Side-chain replacements in a helical minibinder against a bacterial FCP1 homology domain

The starting design is a 69-residue minibinder that lays two helices against a bacterial FCP1 homology domain-containing protein, mainly along the target's C-terminal helix. All structures and effects on binding described here come from computational prediction, not from experiment.

Target sequence: MECSKTYAVDFDKTLNLAEKYPQLGEPNMRLIGYLSARQQAGDKIILWTCREGDLLNSAVKFCKRYGLEFDAVNDNLRENIEHFNHNSRKVCADYYIDDRNMGFWNLPLTAPPKLQVEERMGIAEYIMRRLAKTE

Starting binder sequence: SDAQIRELEMLYSMAQALLPIVQGALRDAERSGDEPSARQARSEVRIARGLMRRAMRLYRRAVREKAAQ

Computed backbone of the complex, before any changes:
């Protein structure tokens, strides 16, 4: 028995390959096709985007034109809300598809804080002292 | 012990976090042509990498010793 999976997918720079927000450009047909196939196999697809209002409506129409409809839009799946008896701000999914994902194994991905020599060496000396105690 | 393993995980994570900080300092010094600062930062990079290796070595030893119990 296969368990269904849930995907939360962003729109701009992910499903929509336009260079400038809020333009609509080329659809990401590899991704749309993949998600449509997963949905036909029983998986759930959630659109999770910063778009609101008319811009959100246009994103939904864009995806429908290219064959992808969503089980929820900027919201948790109804069955999950009912099961947990609450609706968290975080959309709960098994997978998150977004062009801005940071891999936790590549930390830090943003500019590290700028520390003075004394602060940097203080950290190093602390680690050295603790490692020596552990040996 | 589980406490020792947790300690070593923390120390490894701290050394791992230190590395990009000192690498950023090196880039800044090289970009500005400040050679004394660049030499200092290169030494710090070597130290941070050494701490990561030492912490990982001790972590692996602690895990093996626990698994042998």
């Amino acid at each position: 028995m296969e368990c269904s999976k849930t995907y939360a997918v962003d729109f701009d720079k992910t499903l929509n390959l336009a260079e400038k927000y809020p333009q609509l450009g080329e659809p990401n047909m590899r991704l749309i096709g993949y998600l449509s196939a997963r949905q036909q196999a029983g998986d759930k697809i959630i659109l999770w985007t910063c778009r609101e209002g008319d811009l959100l409506n246009s994103a939904v129409k864009f995806c429908k034109r290219y064959g992808l409809e969503f089980d929820a839009v900027n919201d948790n799946l109804r069955e999950n809300i009912e099961h947990f008896n609450h609706n968290s701000r975080k959309v709960c999914a098994d997978y998150y598809i977004d062009d801005r994902n940071m891999g936790f194994w590549n930390l830090p991905l943003t500019a590290p804080p700028k520390l003075q020599v004394e602060e940097r060496m203080g950290i190093a000396e602390y680690i050295m002292r603790r490692l020596a105690k552990t040996e | 012990s589980d406490a020792q393993i947790r300690e070593l995980e923390m120390l490894y994570s701290m050394a791992q976090a230190l590395l990009p900080i000192v690498q950023g300092a090196l880039r800044d010094a090289e970009r500005s042509g400040d050679e004394p600062s660049a030499r200092q930062a290169r030494s710090e990079v070597r130290i941070a990498r050494g701490l990561m290796r030492r912490a990982m070595r001790l972590y692996r030893r602690a895990v093996r010793e626990k698994a042998a119990q």

The core of the interface is hydrophobic. From the binder's first helix, L11, M14 and L18 cover a stretch of the target that includes I123, A124, Y126, I127 and L131. From the second, L51, A55 and L58 meet the same target helix around I127, M128 and L131, while binder P20 and I21 rest on the loop that precedes it. Salt bridges line the edges, joining binder E7, D28, E44 and R54 to target R130, K114, R120 and E135, respectively. Each mutant is made from the best design so far and compared with it.

The first mutant carries R54M, in the second helix, and its predicted binding outlook is neutral. Binder R54 lies against target L131 and forms a salt bridge with E135. Methionine keeps the hydrophobic contact and gives up the charge pair, which suggests that the salt bridge adds little in this design. The starting design is retained.

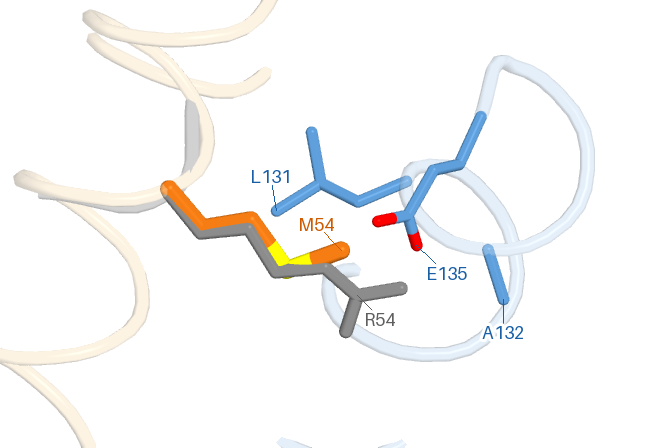
R54M near target L131, A132 and E135, with the old binder laid onto the new pose; in close-ups the old side chain is gray, the new one orange and target residues blue. In every panel, a dashed line is a polar contact in that particular model; the text counts only contacts that most of the models share.

Given I21N, in the first helix, predicted binding stays about level. Isoleucine touches target P113, L115 and R120, whereas asparagine touches only L115 but hydrogen-bonds to its backbone. Binder V22 and E44 also stop packing against R120. The new polar contact may offset the lost packing, and the replacement is not kept.

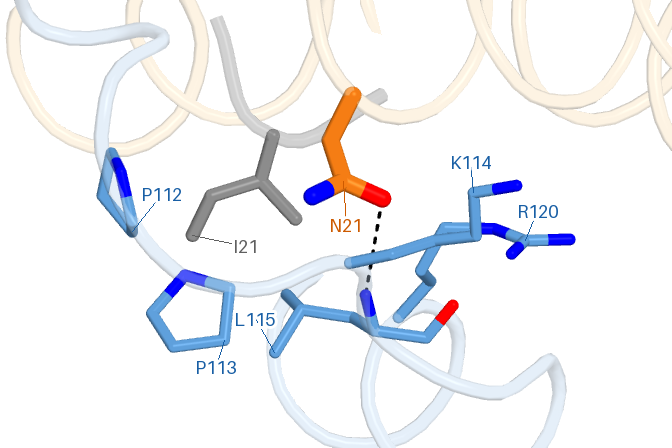
I21N beside target P112, P113, K114, L115 and R120.

Modeling suggests that with E7Q and V22I together, the binder gains a great deal of affinity. Both sites on the first helix actually lose contact: Q7 only grazes target R130, with which E7 formed a salt bridge, and I22 only grazes R120, against which V22 rested. Elsewhere, binder P20 and I21 release target P112 and P113, while binder R6 now lies against target R65 and Y66 and hydrogen-bonds to the R65 backbone. The gain may come from the helix settling toward this second patch of the target, though neither replacement can be credited alone. This mutant becomes the best design so far.

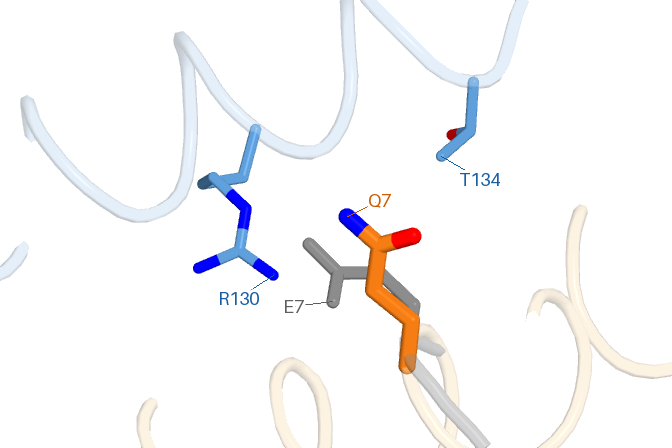
E7Q near target R130 and T134, with the old binder laid onto the new pose.

A mutant combining L11E and E44D is expected to fall far behind the best design so far. Binder L11 sits among target I127, R130 and L131, and E44 pairs with R120 while touching M121. The mutant has no reliable pose, so its contacts cannot be read. Burying a carboxylate in the hydrophobic core is a plausible cause, but the shorter aspartate may also fail to reach R120. Both replacements are dropped.

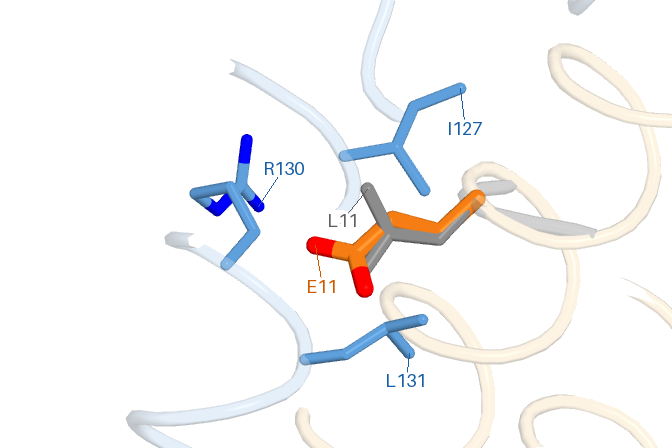
L11E among target I127, R130 and L131, with the mutant laid onto the earlier design's pose.

For R6E, the computed verdict is strongly unfavorable. Glutamate makes no lasting contact where arginine held target R65 and Y66. Binder E9, M10 and S13, which engage target M29 in the best design so far, lose that contact, and P20 and I21 return to the target's prolines. Although a negative charge might seem suited to R65, the bond there is to the backbone carbonyl and needs a donor, which glutamate lacks. R6 is kept, and appears to secure this whole side of the helix.

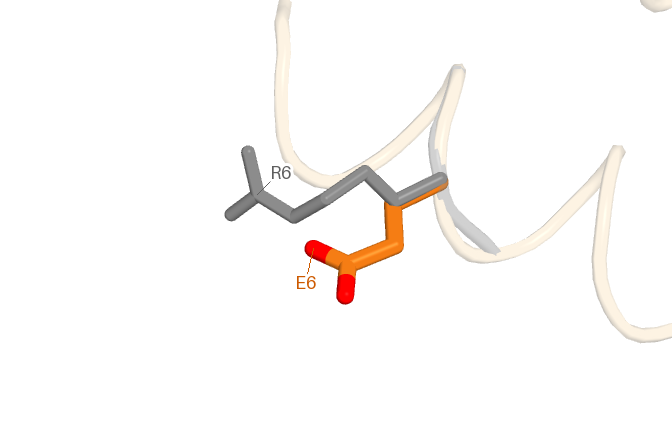
R6E, with the old binder laid onto the new pose and no target residue close enough to be drawn.

With M10Q and L58Q, the modeled outlook is negative. Binder M10 rests on target M29 and Y66; glutamine instead hydrogen-bonds to S36, R130 and the backbone of G67. On the second helix, Q58 trades leucine's packing on target L131 for hydrogen bonds to that residue's backbone, T134 and E135. Binder L8 and E9 also lose touch with target T134 and M29. The new bonds apparently do not repay the lost hydrophobic contact, perhaps because these polar groups are equally well served by water. The pair is discarded.

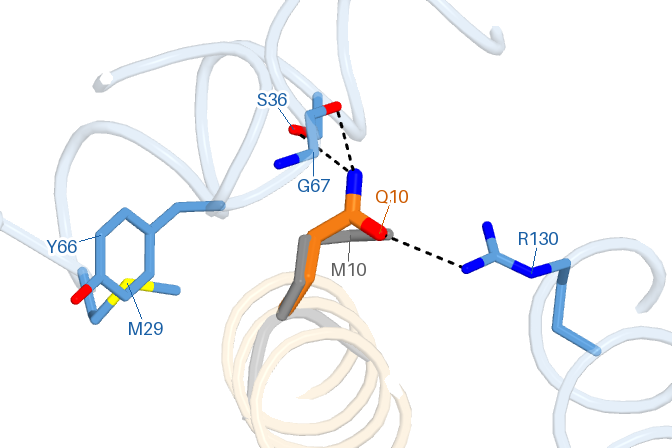
M10Q among target M29, S36, Y66, G67 and R130.

When M10Q is combined with Q7E, predicted binding drops sharply. E7 restores the salt bridge to target R130, and binder R57 gains one with E135, but Q10 has no stable partner and R6 lets go of target R65 and Y66. Since M10Q is never tried alone, the loss cannot be divided between the replacements, and neither is kept. Added salt bridges do not appear to compensate for leaving the patch around M29 and Y66.

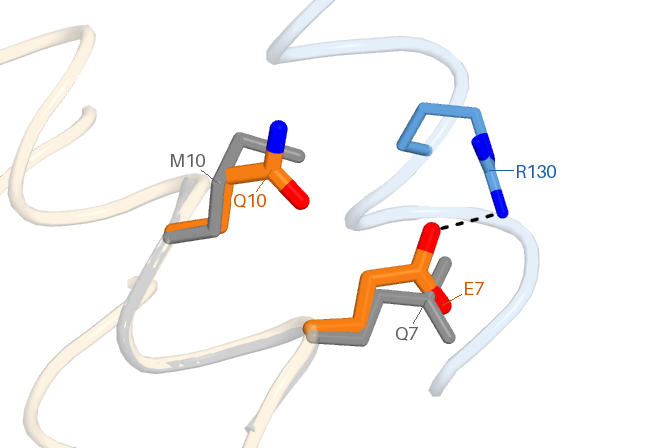
M10Q and Q7E with target R130, the old binder laid onto the new pose.

With E9Q, the modeled binder roughly retains its affinity. Glutamate lies against target M29, while glutamine only brushes M29 and Y66, and binder M10 loses its own contact with M29. The charge at position 9, and these particular contacts, seem to matter little here. E9 stays.

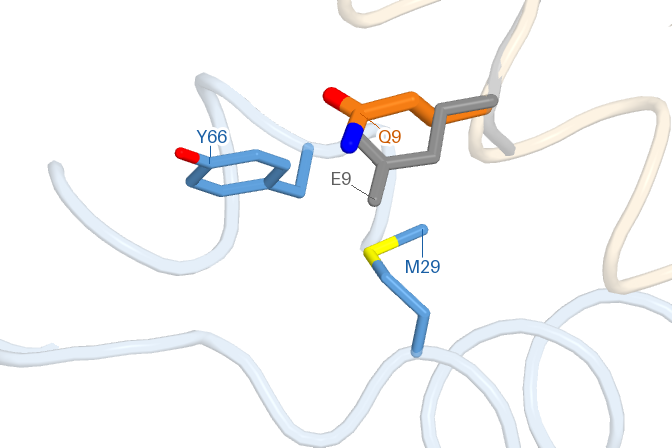
E9Q beside target M29 and Y66.

R54H should, by prediction, come out far behind the best design so far. Histidine still touches target L131 and replaces the salt bridge to E135 with a hydrogen bond, yet the binder shifts and its R6 leaves target R65 and Y66. Methionine was tolerated here in the starting design, so loss of charge is an incomplete explanation. A short, rigid ring may fit less well than a long, flexible chain, although the local contacts do not establish this. R54 is retained.

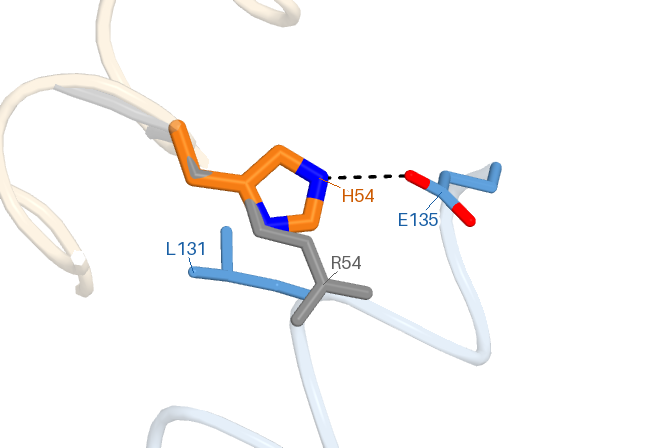
R54H near target L131 and E135, with the old binder laid onto the new pose.

The predicted effect of M10L is favorable. Methionine contacts target M29 and Y66, while leucine contacts M29 and G67. Leucine is similarly hydrophobic but more compact and less flexible, so it may sit more snugly against the surface at this glycine. The replacement is carried forward in the new best design so far.

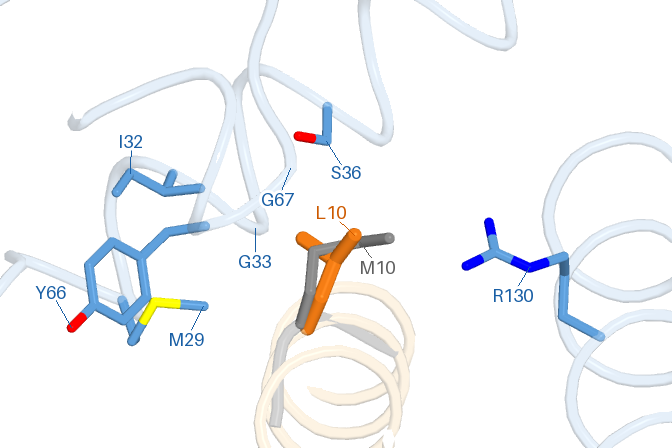
M10L among target M29, I32, G33, S36, Y66, G67 and R130.

For L58Q on its own, the computed outlook is negative. As before, glutamine hydrogen-bonds to target T134, E135 and the L131 backbone, but no longer packs against L131, and binder L8 loses T134. This replacement could therefore account for the loss in the earlier pairing with M10Q. A nonpolar side chain seems to serve this end of the target helix better, and L58 stays.

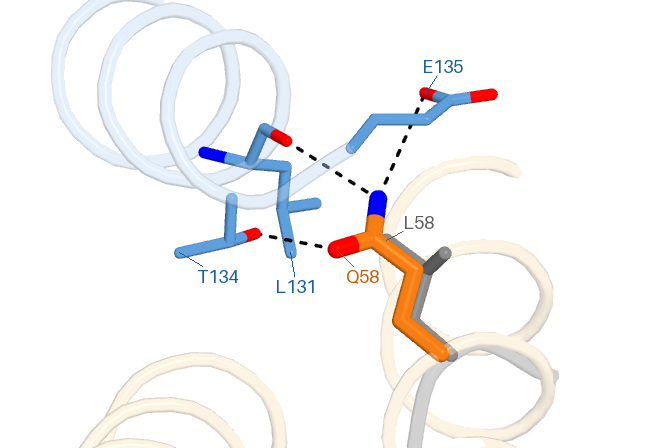
L58Q beside target L131, T134 and E135.

Predicted binding falls steeply with L10Y. Tyrosine finds no consistent contact in place of leucine's with target M29 and G67. The pose shifts, binder R6 loses target R65, and binder I21 moves back onto P113. The long ring with its polar hydroxyl may be hard to accommodate where leucine sits, and it is not adopted.

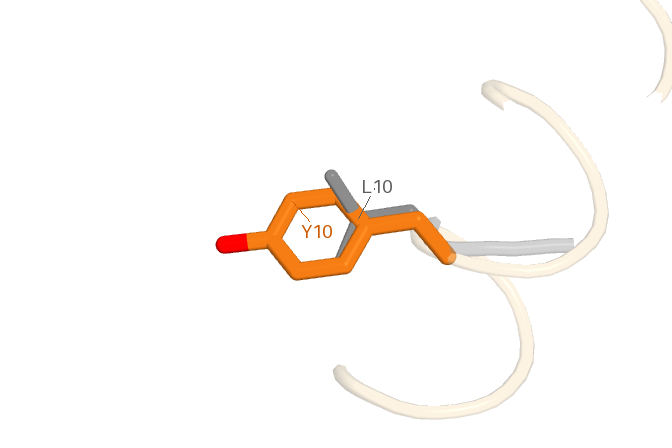
L10Y, with the old binder laid onto the new pose and no target residue close enough to be drawn.

Modeling indicates that the binder loses much of its affinity upon Q40W. Glutamine, on the second helix, lies against target V117 at the start of the C-terminal helix. With tryptophan, the complex cannot be placed with confidence. The large indole may crowd this edge of the interface, but there are no new contacts from which to confirm that. Q40 is kept.

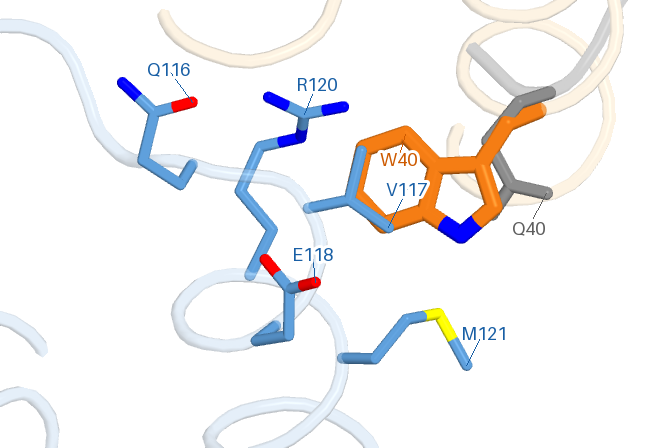
Q40W near target V117, R120 and M121, with the mutant laid onto the earlier design's pose.

The Q16K mutant is expected to trail the best design so far. Binder Q16, on the first helix, rests against target R30, whereas lysine holds no persistent contact, plausibly because the positive charges repel. A distant salt bridge appears between binder R57 and target E135 without making up the difference. Glutamine remains.

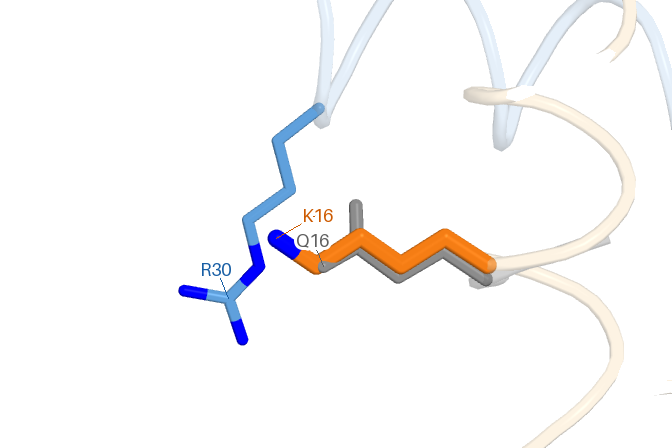
Q16K beside target R30.

Taken together, R6F and L18M are predicted to be strongly unfavorable. Phenylalanine cannot donate arginine's hydrogen bond to the target R65 backbone and stays out of regular contact. M18 keeps leucine's contacts with target R120 and I123 but loses A124. The binder shifts, its L10 and S13 leaving target M29 as I21 regains P113. The resemblance to R6E points toward position 6, though L18M may contribute, and both are dropped.

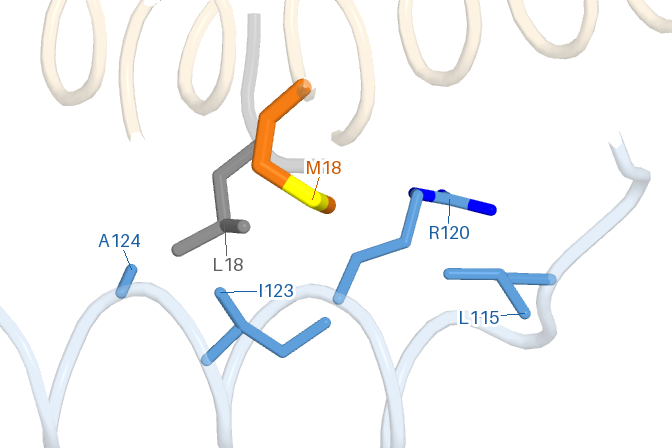
L18M among target L115, R120, I123 and A124.

The modeled outlook for L58H is negative. Histidine touches and hydrogen-bonds to target E135 but loses leucine's contact with L131. As with glutamine, exchanging nonpolar contact for hydrogen bonding at this position seems a poor trade, and leucine is again retained.

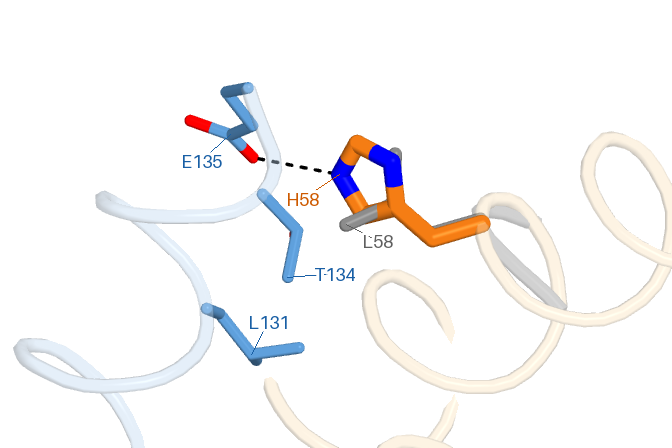
L58H beside target L131, T134 and E135.

With I21E, predicted binding rises. Isoleucine lies against target L115 and R120. Glutamate keeps the L115 contact, hydrogen-bonds to its backbone and forms a salt bridge with target R38. Asparagine also bonded to that backbone in the starting design, without benefit, so the charge pair is the likelier source of the gain. Although binder L58 slips off target L131, this mutant becomes the best design so far. That slip also suggests that the L131 contact is not the whole reason leucine is preferred at position 58.

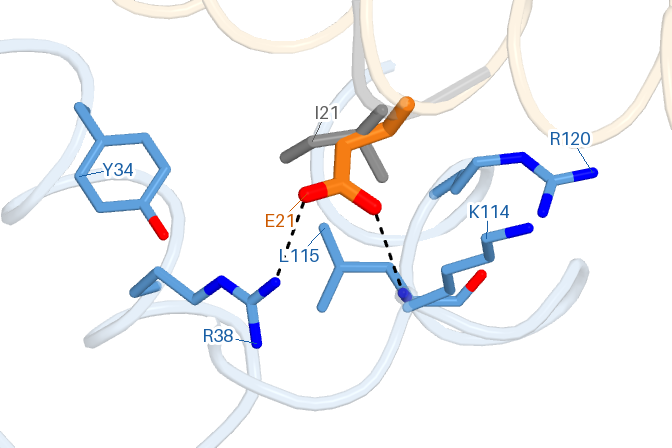
I21E among target Y34, R38, K114, L115 and R120.

The model suggests that the binder loses affinity with R6A and L10F. Alanine still touches target Y66 but has no hold on R65. Phenylalanine leaves M29 and spreads across target I32, S36, Y66 and G67, while binder E9 loses M29 and Q16 loses R30. An aromatic ring can thus find room at position 10, at least beside a small residue at position 6, so ring size alone need not explain the tyrosine result. The effects of the two replacements cannot be separated, and neither is kept.

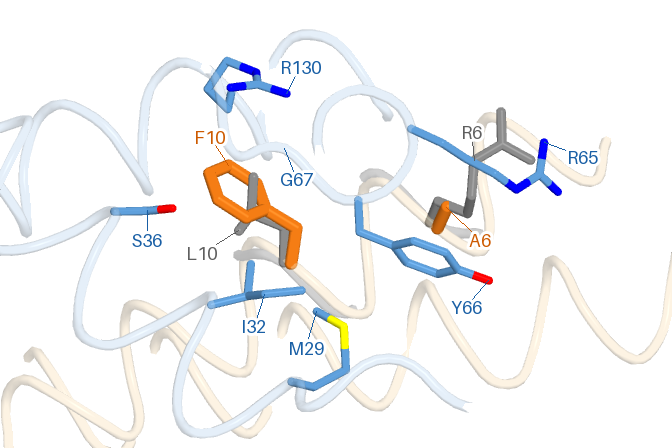
L10F and R6A near target M29, I32, S36, R65, Y66 and G67.

Combining E21K with R54M is predicted to leave the binder far behind the best design so far. Binder E21 pairs with target R38 and bonds to the L115 backbone, while R54 by now only packs against L131. No dependable pose emerges for the mutant. Because R54M was neutral in the starting design, suspicion falls on the lysine, which would face the positive R38, although it is not tested alone. Both replacements are set aside.

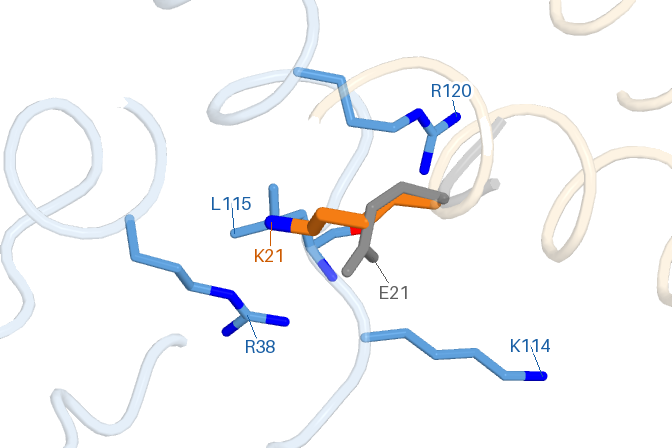
E21K near target R38, K114, L115 and R120, with the mutant laid onto the earlier design's pose.

The best design overall carries E7Q, M10L, I21E and V22I. It is predicted to bind far better than the starting design, and its interface is modeled with confidence.

Final binder sequence: SDAQIRQLELLYSMAQALLPEIQGALRDAERSGDEPSARQARSEVRIARGLMRRAMRLYRRAVREKAAQ

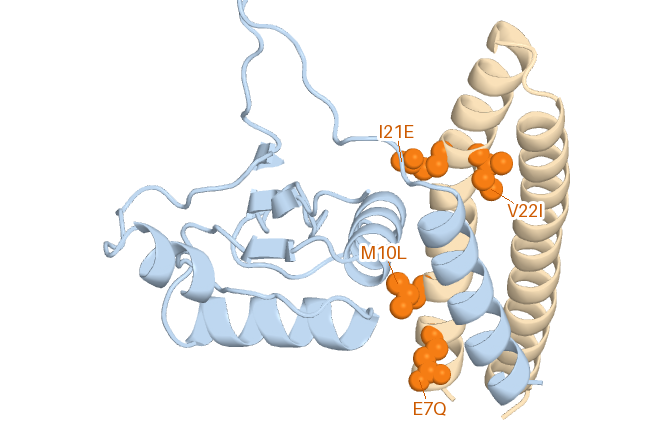
The whole final complex, with the target pale blue, the binder pale orange and the side chains that differ from the start as orange spheres.

The predictions favor a binder that covers the target's C-terminal helix and also holds the neighboring surface around M29, R65 and Y66. Binder L11, M14, L18, L51 and A55 supply the hydrophobic core, though none is varied alone. On the neighboring surface, the models favor arginine at position 6 to bond with the R65 backbone, leucine at 10 against M29 and G67, and neutral glutamine at 16 beside R30. Q7 and I22 are favored as a pair, despite making little contact themselves. Position 21 does best with glutamate facing target R38, position 54 with a long, flexible side chain over L131, and position 58 with leucine, while binder D28 and E44 maintain salt bridges to target K114 and R120.

The models disfavor tyrosine at binder position 10, tryptophan at 40, histidine at 54 and glutamine or histidine at 58. They also argue against lysine facing the target's arginines and, less directly, against a charge in the core at position 11. Extra hydrogen bonds and salt bridges are not expected to help when they come at the cost of hydrophobic packing or of the first helix's hold near R65 and Y66.